Reshaping a minibinder against an ImmA/IrrE family metallo-endopeptidase

A tryptophan, flanked by two leucines on a short strand, is the landmark of this site on an ImmA/IrrE family metallo-endopeptidase from Microbacteriaceae. Just before it runs a loop of proline, isoleucine, arginine, threonine and alanine, and just after it a helical turn carries a glutamate and another arginine. An 85-residue minibinder meets this surface mainly with side chains from its five strands.

The target sequence, possibly one domain of the protein: MGLTVVHAPIRTAHELWLPERNTIVVRSGLRRVHDRSALAHGIAHAMLGHEDARPKHEVQADRVAASNLIDLDECREVMKWAPDCARLARELDVSTRLARVFLNVHGLAG

The starting binder: QRLIPLSKSSMGVVALEDDKGNALTIFIFPLRSKKKPPRYEMYFHRRVGDRLTLKKLPGERTYEEVLAVIRRLLRSGKFRIVAER

Backbone model:
């Protein structure tokens, strides 16, 4: 059923999930990698059925978003020559924040 | 008179900031009522430092009532509109 995605000039965050409207709002004008990462985070809220804002819901959404955007085998290969998290994130085409989340989930953070 | 154009069929957004760098995004959703005039529901999303809060304002509002809420914020002198859709 109808998940809605809207880009809008919001200033409060890169992305916002509005559960009562089944709507993800993404800040307009984000660079592609940040747009991808924000959208994946909003989709994670929708997939998890989050209905209120709680810190644990943000942690869960980050983990799902990272897992949907990053392939573990690819991550391990890139880490062999780009172990710095900012460089790794660029190579994996995700935000540094989600790359860090992914590394933490898989016990790869140094 | 009309500061912020609102669609009858799509979500409106007004982004505001204060002098201290705090931000407020107002979402304005048209409701699917067949009654006239069209009704809207408002959400306030606030950022103060690192804290984010989202509040759905109670009640359904006409277009003019939505504008009145926004105008009151502007008349307080604390907020200015920095973007809108």
């Amino acid at each position: 059923m109808g998940l809605t995605v809207v880009h809008a000039p919001i200033r409060t965050a890169h992305e916002l999930w509005l559960p009562e409207r089944n709507t993800i709002v993404v800040r307009s004008g984000l660079r592609r990698v940040h747009d991808r990462s924000a959208l994946a985070h909003g989709i994670a809220h929708a997939m998890l059925g989050h209905e209120d804002a709680r810190p644990k819901h943000e942690v869960q959404a980050d983990r799902v978003a990272a897992s949907n955007l990053i392939d573990l085998d690819e991550c391990r290969e890139v880490m062999k020559w780009a172990p710095d998290c900012a460089r790794l994130a660029r190579e994996l085409d995700v935000s540094t924040r989600l790359a860090r989340v992914f590394l933490n989930v898989h016990g790869l953070a140094g | 008179q009309r500061l912020i154009p609102l669609s009858k069929s799509s979500m409106g957004v007004v982004a505001l900031e204060d002098d201290k760098g705090n931000a407020l995004t107002i979402f304005i959703f048209p409701l699917r009522s067949k009654k006239k005039p069209p009704r809207y529901e408002m959400y306030f999303h606030r950022r103060v430092g690192d804290r984010l809060t989202l509040k759905k304002l109670p009640g359904e509002r006409t277009y003019e009532e939505v504008l009145a809420v926004i105008r009151r914020l502007l008349r307080s002198g604390k907020f200015r509109i920095v973007a809108e859709r």

Every structure and binding outcome here is a computed prediction, with no affinity measurement behind it. Mutations are always in the binder, and each candidate is built from and compared with the current lead, initially the starting design.

Is predicted binding enhanced by p.Leu24Glu? Result: no, it is essentially unaltered. On the binder's second strand, leucine only grazes the target's Thr12, and glutamate does the same. So marginal a contact apparently leaves the target indifferent to the new charge. The lead stands.

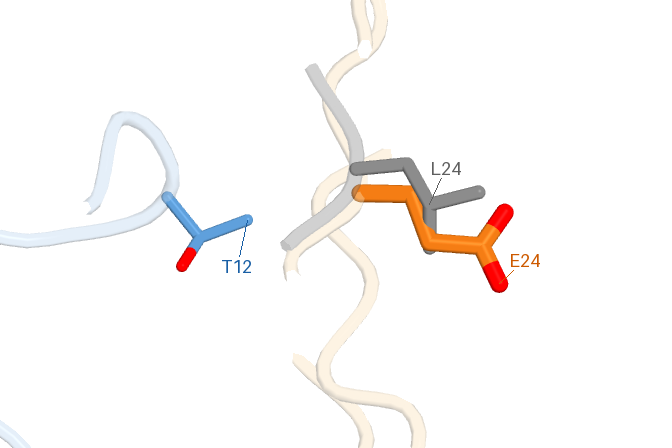
Close-up of p.Leu24Glu by target Thr12, with the old side chain gray, the new one orange and target residues blue. Throughout, dashed lines are the polar contacts of just the one model drawn; the text counts only contacts that most of the models share.

If p.His45Gln were adopted, would it be worth keeping? Result: no, predicted binding declines sharply. The histidine, on the third strand, hydrogen-bonds to the target's Thr12 and rests against both Thr12 and Leu16. With glutamine, the complex cannot be modelled reliably. Glutamine can form hydrogen bonds too, so the flat, rigid ring probably matters, and histidine stays.

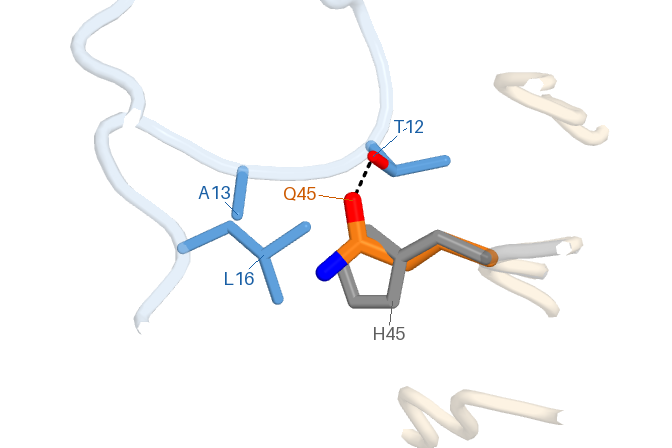
Close-up of p.His45Gln with target Thr12, Ala13 and Leu16.

Assuming p.Arg85Leu were built, would it beat the current lead? Result: probably not; they are predicted to be even. The arginine ending the fifth strand lies against the target's Ala8 and Pro9. Leucine reaches only Ala8, and the binder's Phe27 loses touch with target Leu18. The positive charge seems dispensable, but a hydrophobic replacement earns no place in the lead.

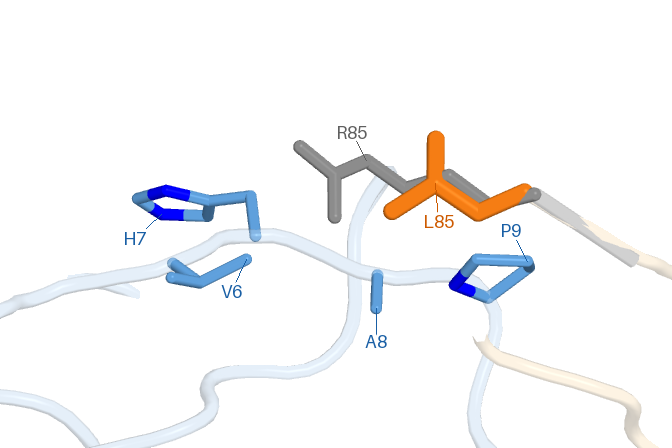
Close-up of p.Arg85Leu with target Val6, His7, Ala8 and Pro9.

Does p.Leu52Phe enhance modelled binding? Result: no, it is diminished. Both side chains reach the target's Thr12 from the fourth strand, but with phenylalanine the binder's Ala23 no longer touches that threonine. The larger ring may crowd a spot where several binder residues converge, and it is not kept.

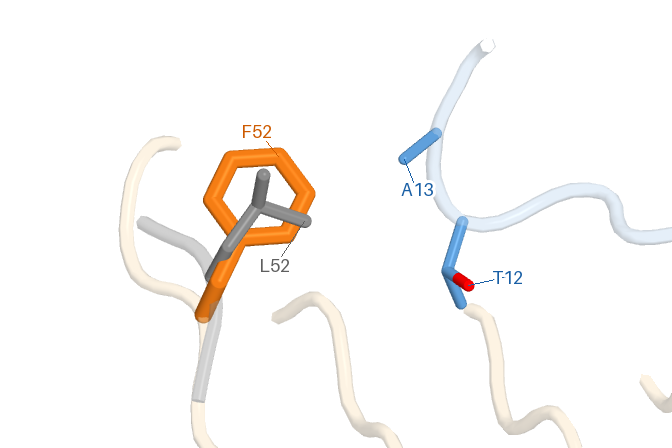
Close-up of p.Leu52Phe with target Thr12 and Ala13.

Would p.Tyr43Trp be worth keeping for binding purposes? Result: no, computed binding declines with it. The third-strand tyrosine hydrogen-bonds to the target's Glu20 and leans on Arg21. Tryptophan touches Glu20 but gives up both of those interactions, and the binder's Phe27 slips off target Leu18. Tyrosine's size and hydroxyl likely suit this charged turn better, so it remains.

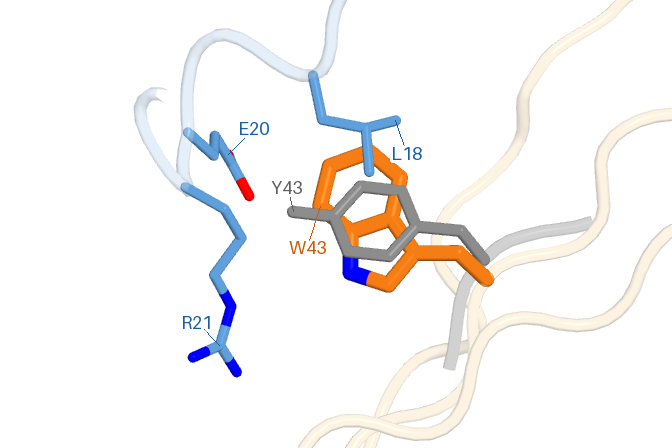
Close-up of p.Tyr43Trp with target Leu18, Glu20 and Arg21.

Would a p.Met11Pro binder outdo the current lead? Result: probably not; the prediction puts them level. From a binder loop, methionine spans the target's Val6 and Val25, whereas the shorter proline meets only Val6. Partial cover of this hydrophobic patch appears sufficient, though it brings no advantage, and methionine is retained.

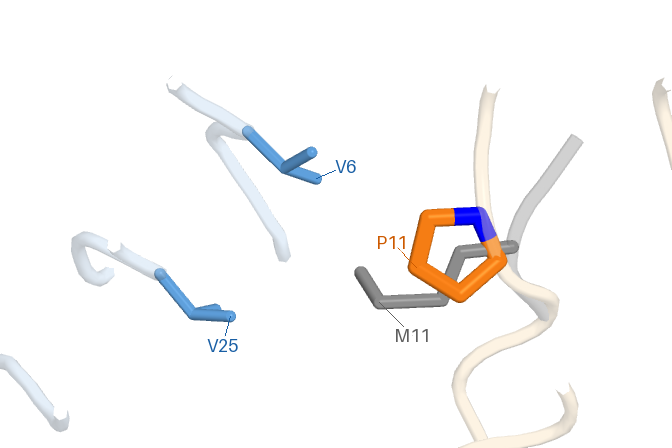
Close-up of p.Met11Pro with target Val6 and Val25.

Is binding expected to be enhanced by p.Arg85Gln? Result: yes, enhanced. Glutamine preserves arginine's contacts with the target's Ala8 and Pro9 and adds a hydrogen bond to the backbone of target His7. Leucine cannot offer that bond from its side chain and made no difference, which suggests the amide is the useful feature. This candidate becomes the current lead.

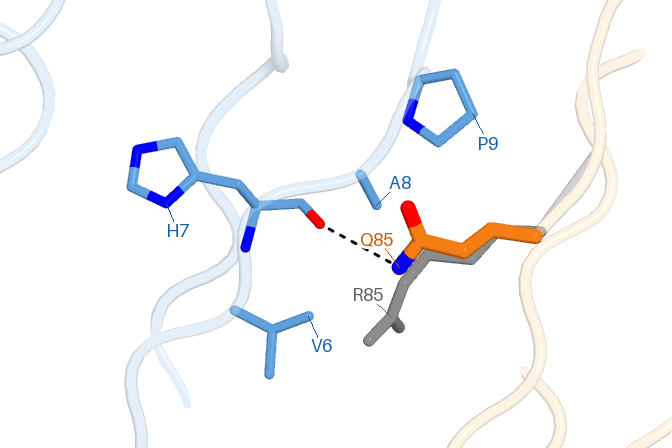
Close-up of p.Arg85Gln with target Val6, His7, Ala8 and Pro9.

If p.Ala15Gly were adopted, would it earn its place? Result: no, predicted binding falls steeply. The first-strand alanine brushes the target's Pro9 and Arg11, and glycine brushes only Arg11. The binder's Thr25 even gains a hydrogen bond to the Arg11 backbone, so the contacts do not explain the drop. Glycine's flexibility may weaken the strand. Alanine stays.

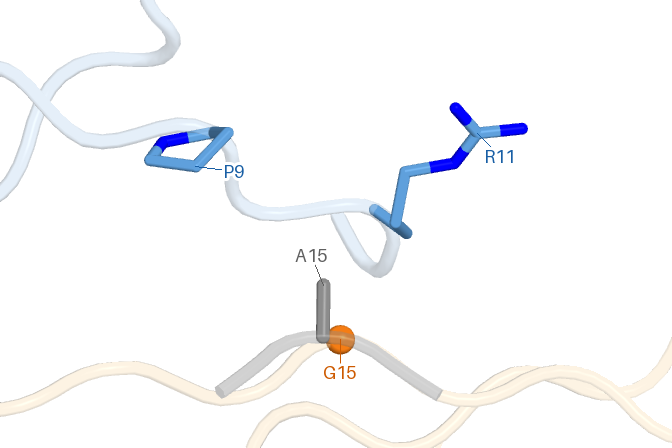
Close-up of p.Ala15Gly with target Pro9 and Arg11.

Assuming p.Glu17Pro + p.Arg47Lys were built, would it beat the current lead? Result: probably not; it is predicted to fall far short. In the lead, first-strand Glu17 forms a salt bridge with the target's Arg11, and third-strand Arg47 lies against target Thr12. The candidate yields no dependable binding geometry. Proline removes a charge and a backbone hydrogen-bond donor, making it a plausible culprit, but the mutations cannot be judged separately. Both are dropped.

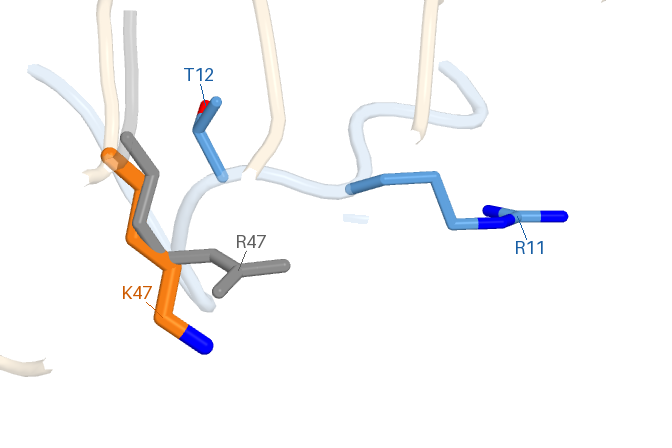
Close-up of p.Arg47Lys with target Arg11 and Thr12.

Does p.Ala23Leu enhance computed binding? Result: yes, it does. On the second strand, leucine meets the same target residues as alanine, Arg11 and Thr12, presumably filling the space more fully. The binder's Arg47 also gains a hydrogen bond to the Thr12 backbone. The contact between binder Phe27 and target Leu18 disappears, but having now vanished in level, weaker and stronger candidates, it is a poor guide to outcome. Leu23 joins Gln85 in the current lead.

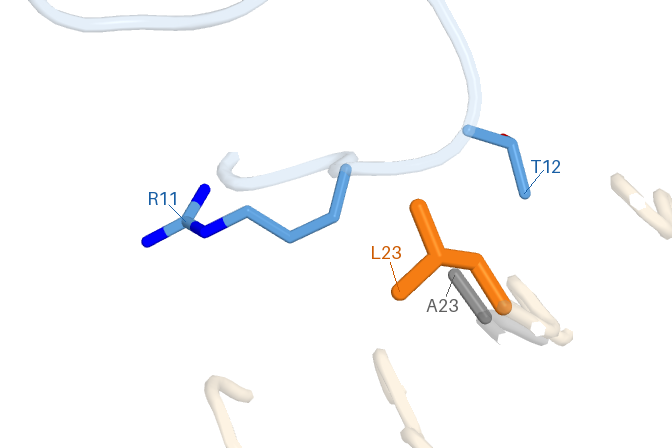
Close-up of p.Ala23Leu with target Arg11 and Thr12.

Would p.Phe29Gln + p.Lys56Tyr be worth keeping? Result: no, modelled binding declines greatly. The lead's Phe29, on the second strand, covers the target's Leu18 and Arg21, while fourth-strand Lys56 pairs with target Glu20. The candidate removes both a hydrophobic ring and a complementary charge, and its placement on the target becomes uncertain. Either loss could be responsible, and the lead is unchanged.

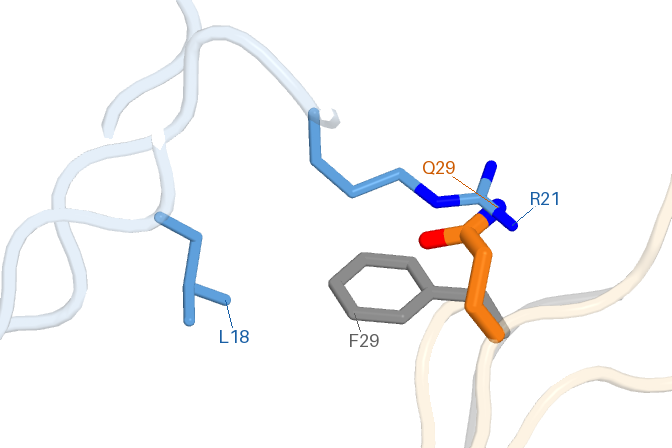
Close-up of p.Phe29Gln with target Leu18 and Arg21, the candidate superimposed on the earlier design's pose.

If built, would p.Thr25Asp + p.Leu52Lys surpass the current lead? Result: most likely, yes, according to the prediction. Second-strand Thr25 touches the target's Ile10 and hydrogen-bonds to Thr12. Aspartate keeps these interactions, nestles against Thr12 and adds hydrogen bonds to the backbone of Arg11 and Thr12. Lys52 only skims target Thr12 and Ala13, where leucine sat firmly against Thr12. Elsewhere, the binder's Ala15, Phe27 and Phe29 settle against target Arg11, Leu18 and Thr23, respectively.

A carboxylate is well suited to accepting hydrogen bonds from a loop's backbone amides, which offers an attractive explanation. Neither mutation is tested alone, however, so the credit belongs to the pair, and both enter the current lead.

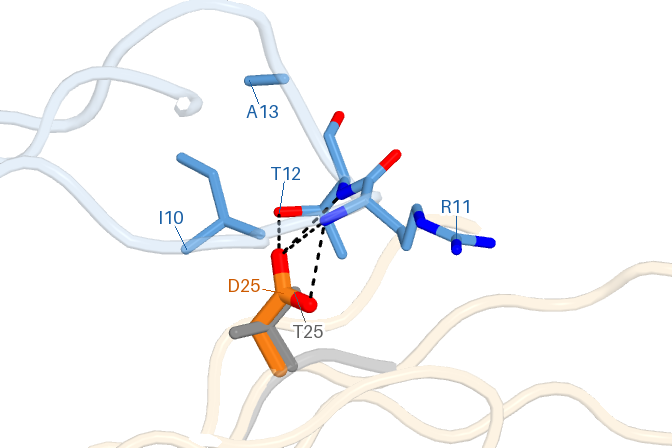
Close-up of p.Thr25Asp with target Ile10, Arg11, Thr12 and Ala13.

Is predicted binding enhanced by p.Lys56Tyr on its own? Result: no, it is greatly diminished. Lysine's salt bridge to the target's Glu20 goes, and tyrosine finds no lasting contact. The binder's Val13, Phe27 and Phe29 also part from target Ala8, Val25 and Thr23, respectively, as though the charge pair helps seat the whole sheet. This mutation could account for the earlier setback with p.Phe29Gln, whose own effect remains unknown. Lysine stays.

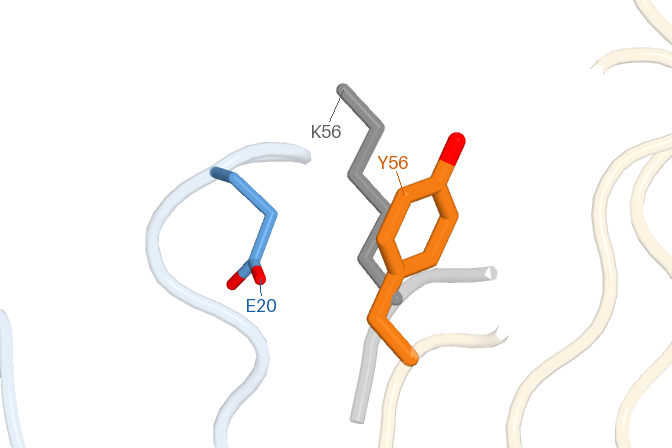
Close-up of p.Lys56Tyr with target Glu20.

If p.Ala83Ser were adopted, would it be worth keeping? Result: not especially; computed binding barely changes. On the fifth strand, serine retains alanine's contact with the target's Pro9 and adds a hydrogen bond to its backbone, while binder Phe29 loses target Thr23. A new hydrogen bond need not pay, perhaps because it merely replaces one with water. The lead keeps alanine.

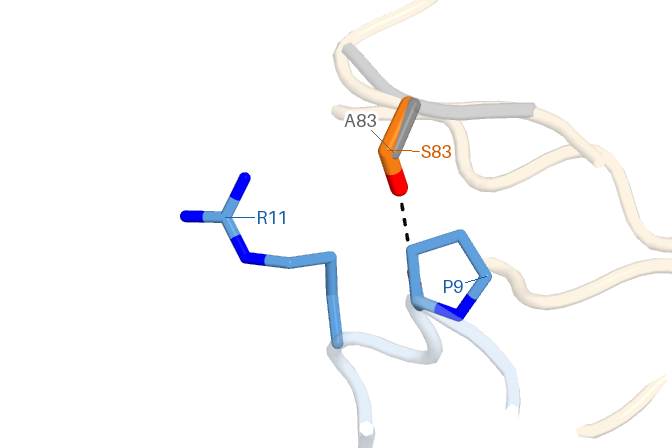
Close-up of p.Ala83Ser with target Pro9 and Arg11.

Assuming p.Lys52His + p.Leu54Val were built, would it beat the current lead? Result: probably not; it is expected to fall far short. Both positions lie on the fourth strand, where Lys52 lightly touches the target's Thr12 and Ala13, and Leu54 rests on target Leu18. No trustworthy arrangement emerges for the candidate. Valine may be too short, or histidine's ring may fit poorly, as phenylalanine's seemed to. The pair cannot distinguish these explanations, and neither mutation is kept.

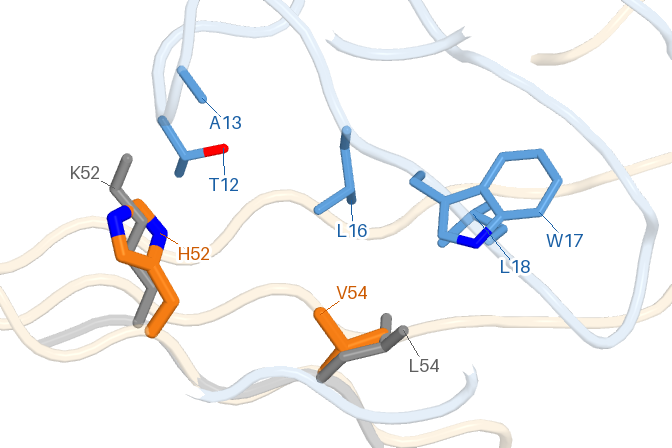
Close-up of p.Lys52His + p.Leu54Val with target Thr12, Ala13, Leu16, Trp17 and Leu18.

Does p.Val48Ile + p.Glu84Val enhance modelled binding? Result: no, it is essentially unaltered. Third-strand position 48 makes no persistent target contact with either side chain, and fifth-strand position 84 only grazes the target's Pro9. Binder Ala15 loses its contact with target Arg11, and Val82 its backbone hydrogen bond to that residue, but binder Glu41 is no longer close to the like-charged target Glu20. These shifts may offset one another. The lead stands.

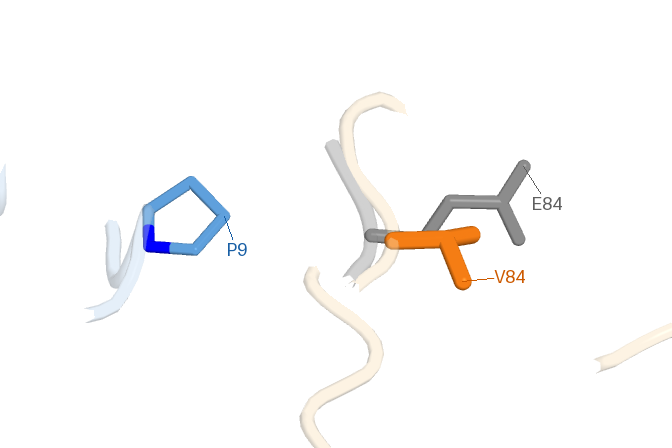
Close-up of p.Glu84Val with target Pro9.

Would p.Phe44Leu be worth adopting? Result: not especially; predicted binding hardly moves. Neither side chain engages the target consistently. Side chains alternate between the faces of a strand, so this third-strand residue probably points away from the surface that its neighbors Tyr43 and His45 present. Phenylalanine remains.

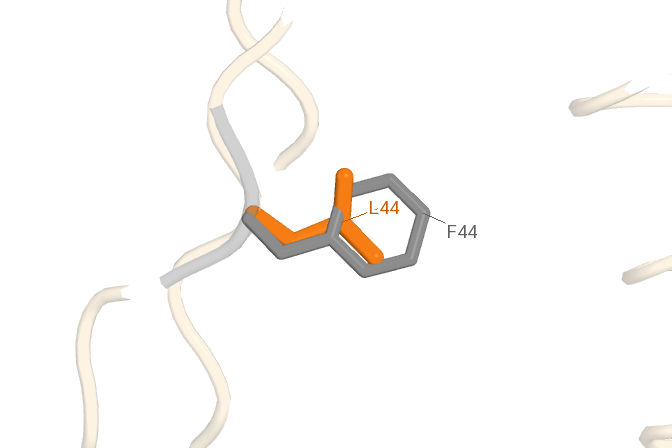
Close-up of p.Phe44Leu, with no target residue near enough to be drawn.

The best design overall carries p.Ala23Leu + p.Thr25Asp + p.Leu52Lys + p.Arg85Gln. It is predicted to bind far better than the starting design, with a confidently modelled interface.

Its sequence: QRLIPLSKSSMGVVALEDDKGNLLDIFIFPLRSKKKPPRYEMYFHRRVGDRKTLKKLPGERTYEEVLAVIRRLLRSGKFRIVAEQ

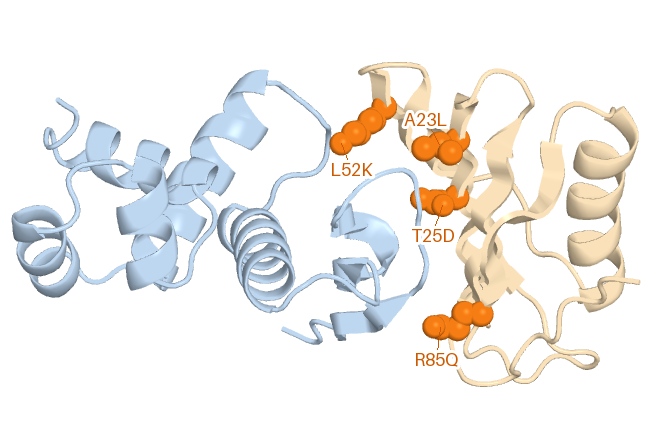
The whole final complex, with the target pale blue, the binder pale orange and side chains that differ from the start as orange spheres.

What, then, does this target want from a binder? The predictions favor a close fit around its Arg11 and Thr12, supplied by the binder's hydrophobic Leu23, the ring and hydrogen bond of His45, and Arg47 reaching the backbone. They also favor Asp25 for that loop, a choice supported only together with Lys52. At the target's Glu20 and Arg21, they favor a positive Lys56 and tyrosine over tryptophan at binder position 43, and beside the target's His7 backbone, the neutral amide of Gln85.

Between these polar anchors, the binder's Phe27, Phe29 and Leu54 cover the hydrophobic patch around target Leu18, though none is tested alone. The predictions discourage glycine at binder position 15, glutamine at 45, phenylalanine at 52 and tyrosine at 56, and counsel caution with proline in a strand. The substitutions tried at binder positions 11, 24, 44, 48, 83 and 84 offer little predicted gain or loss.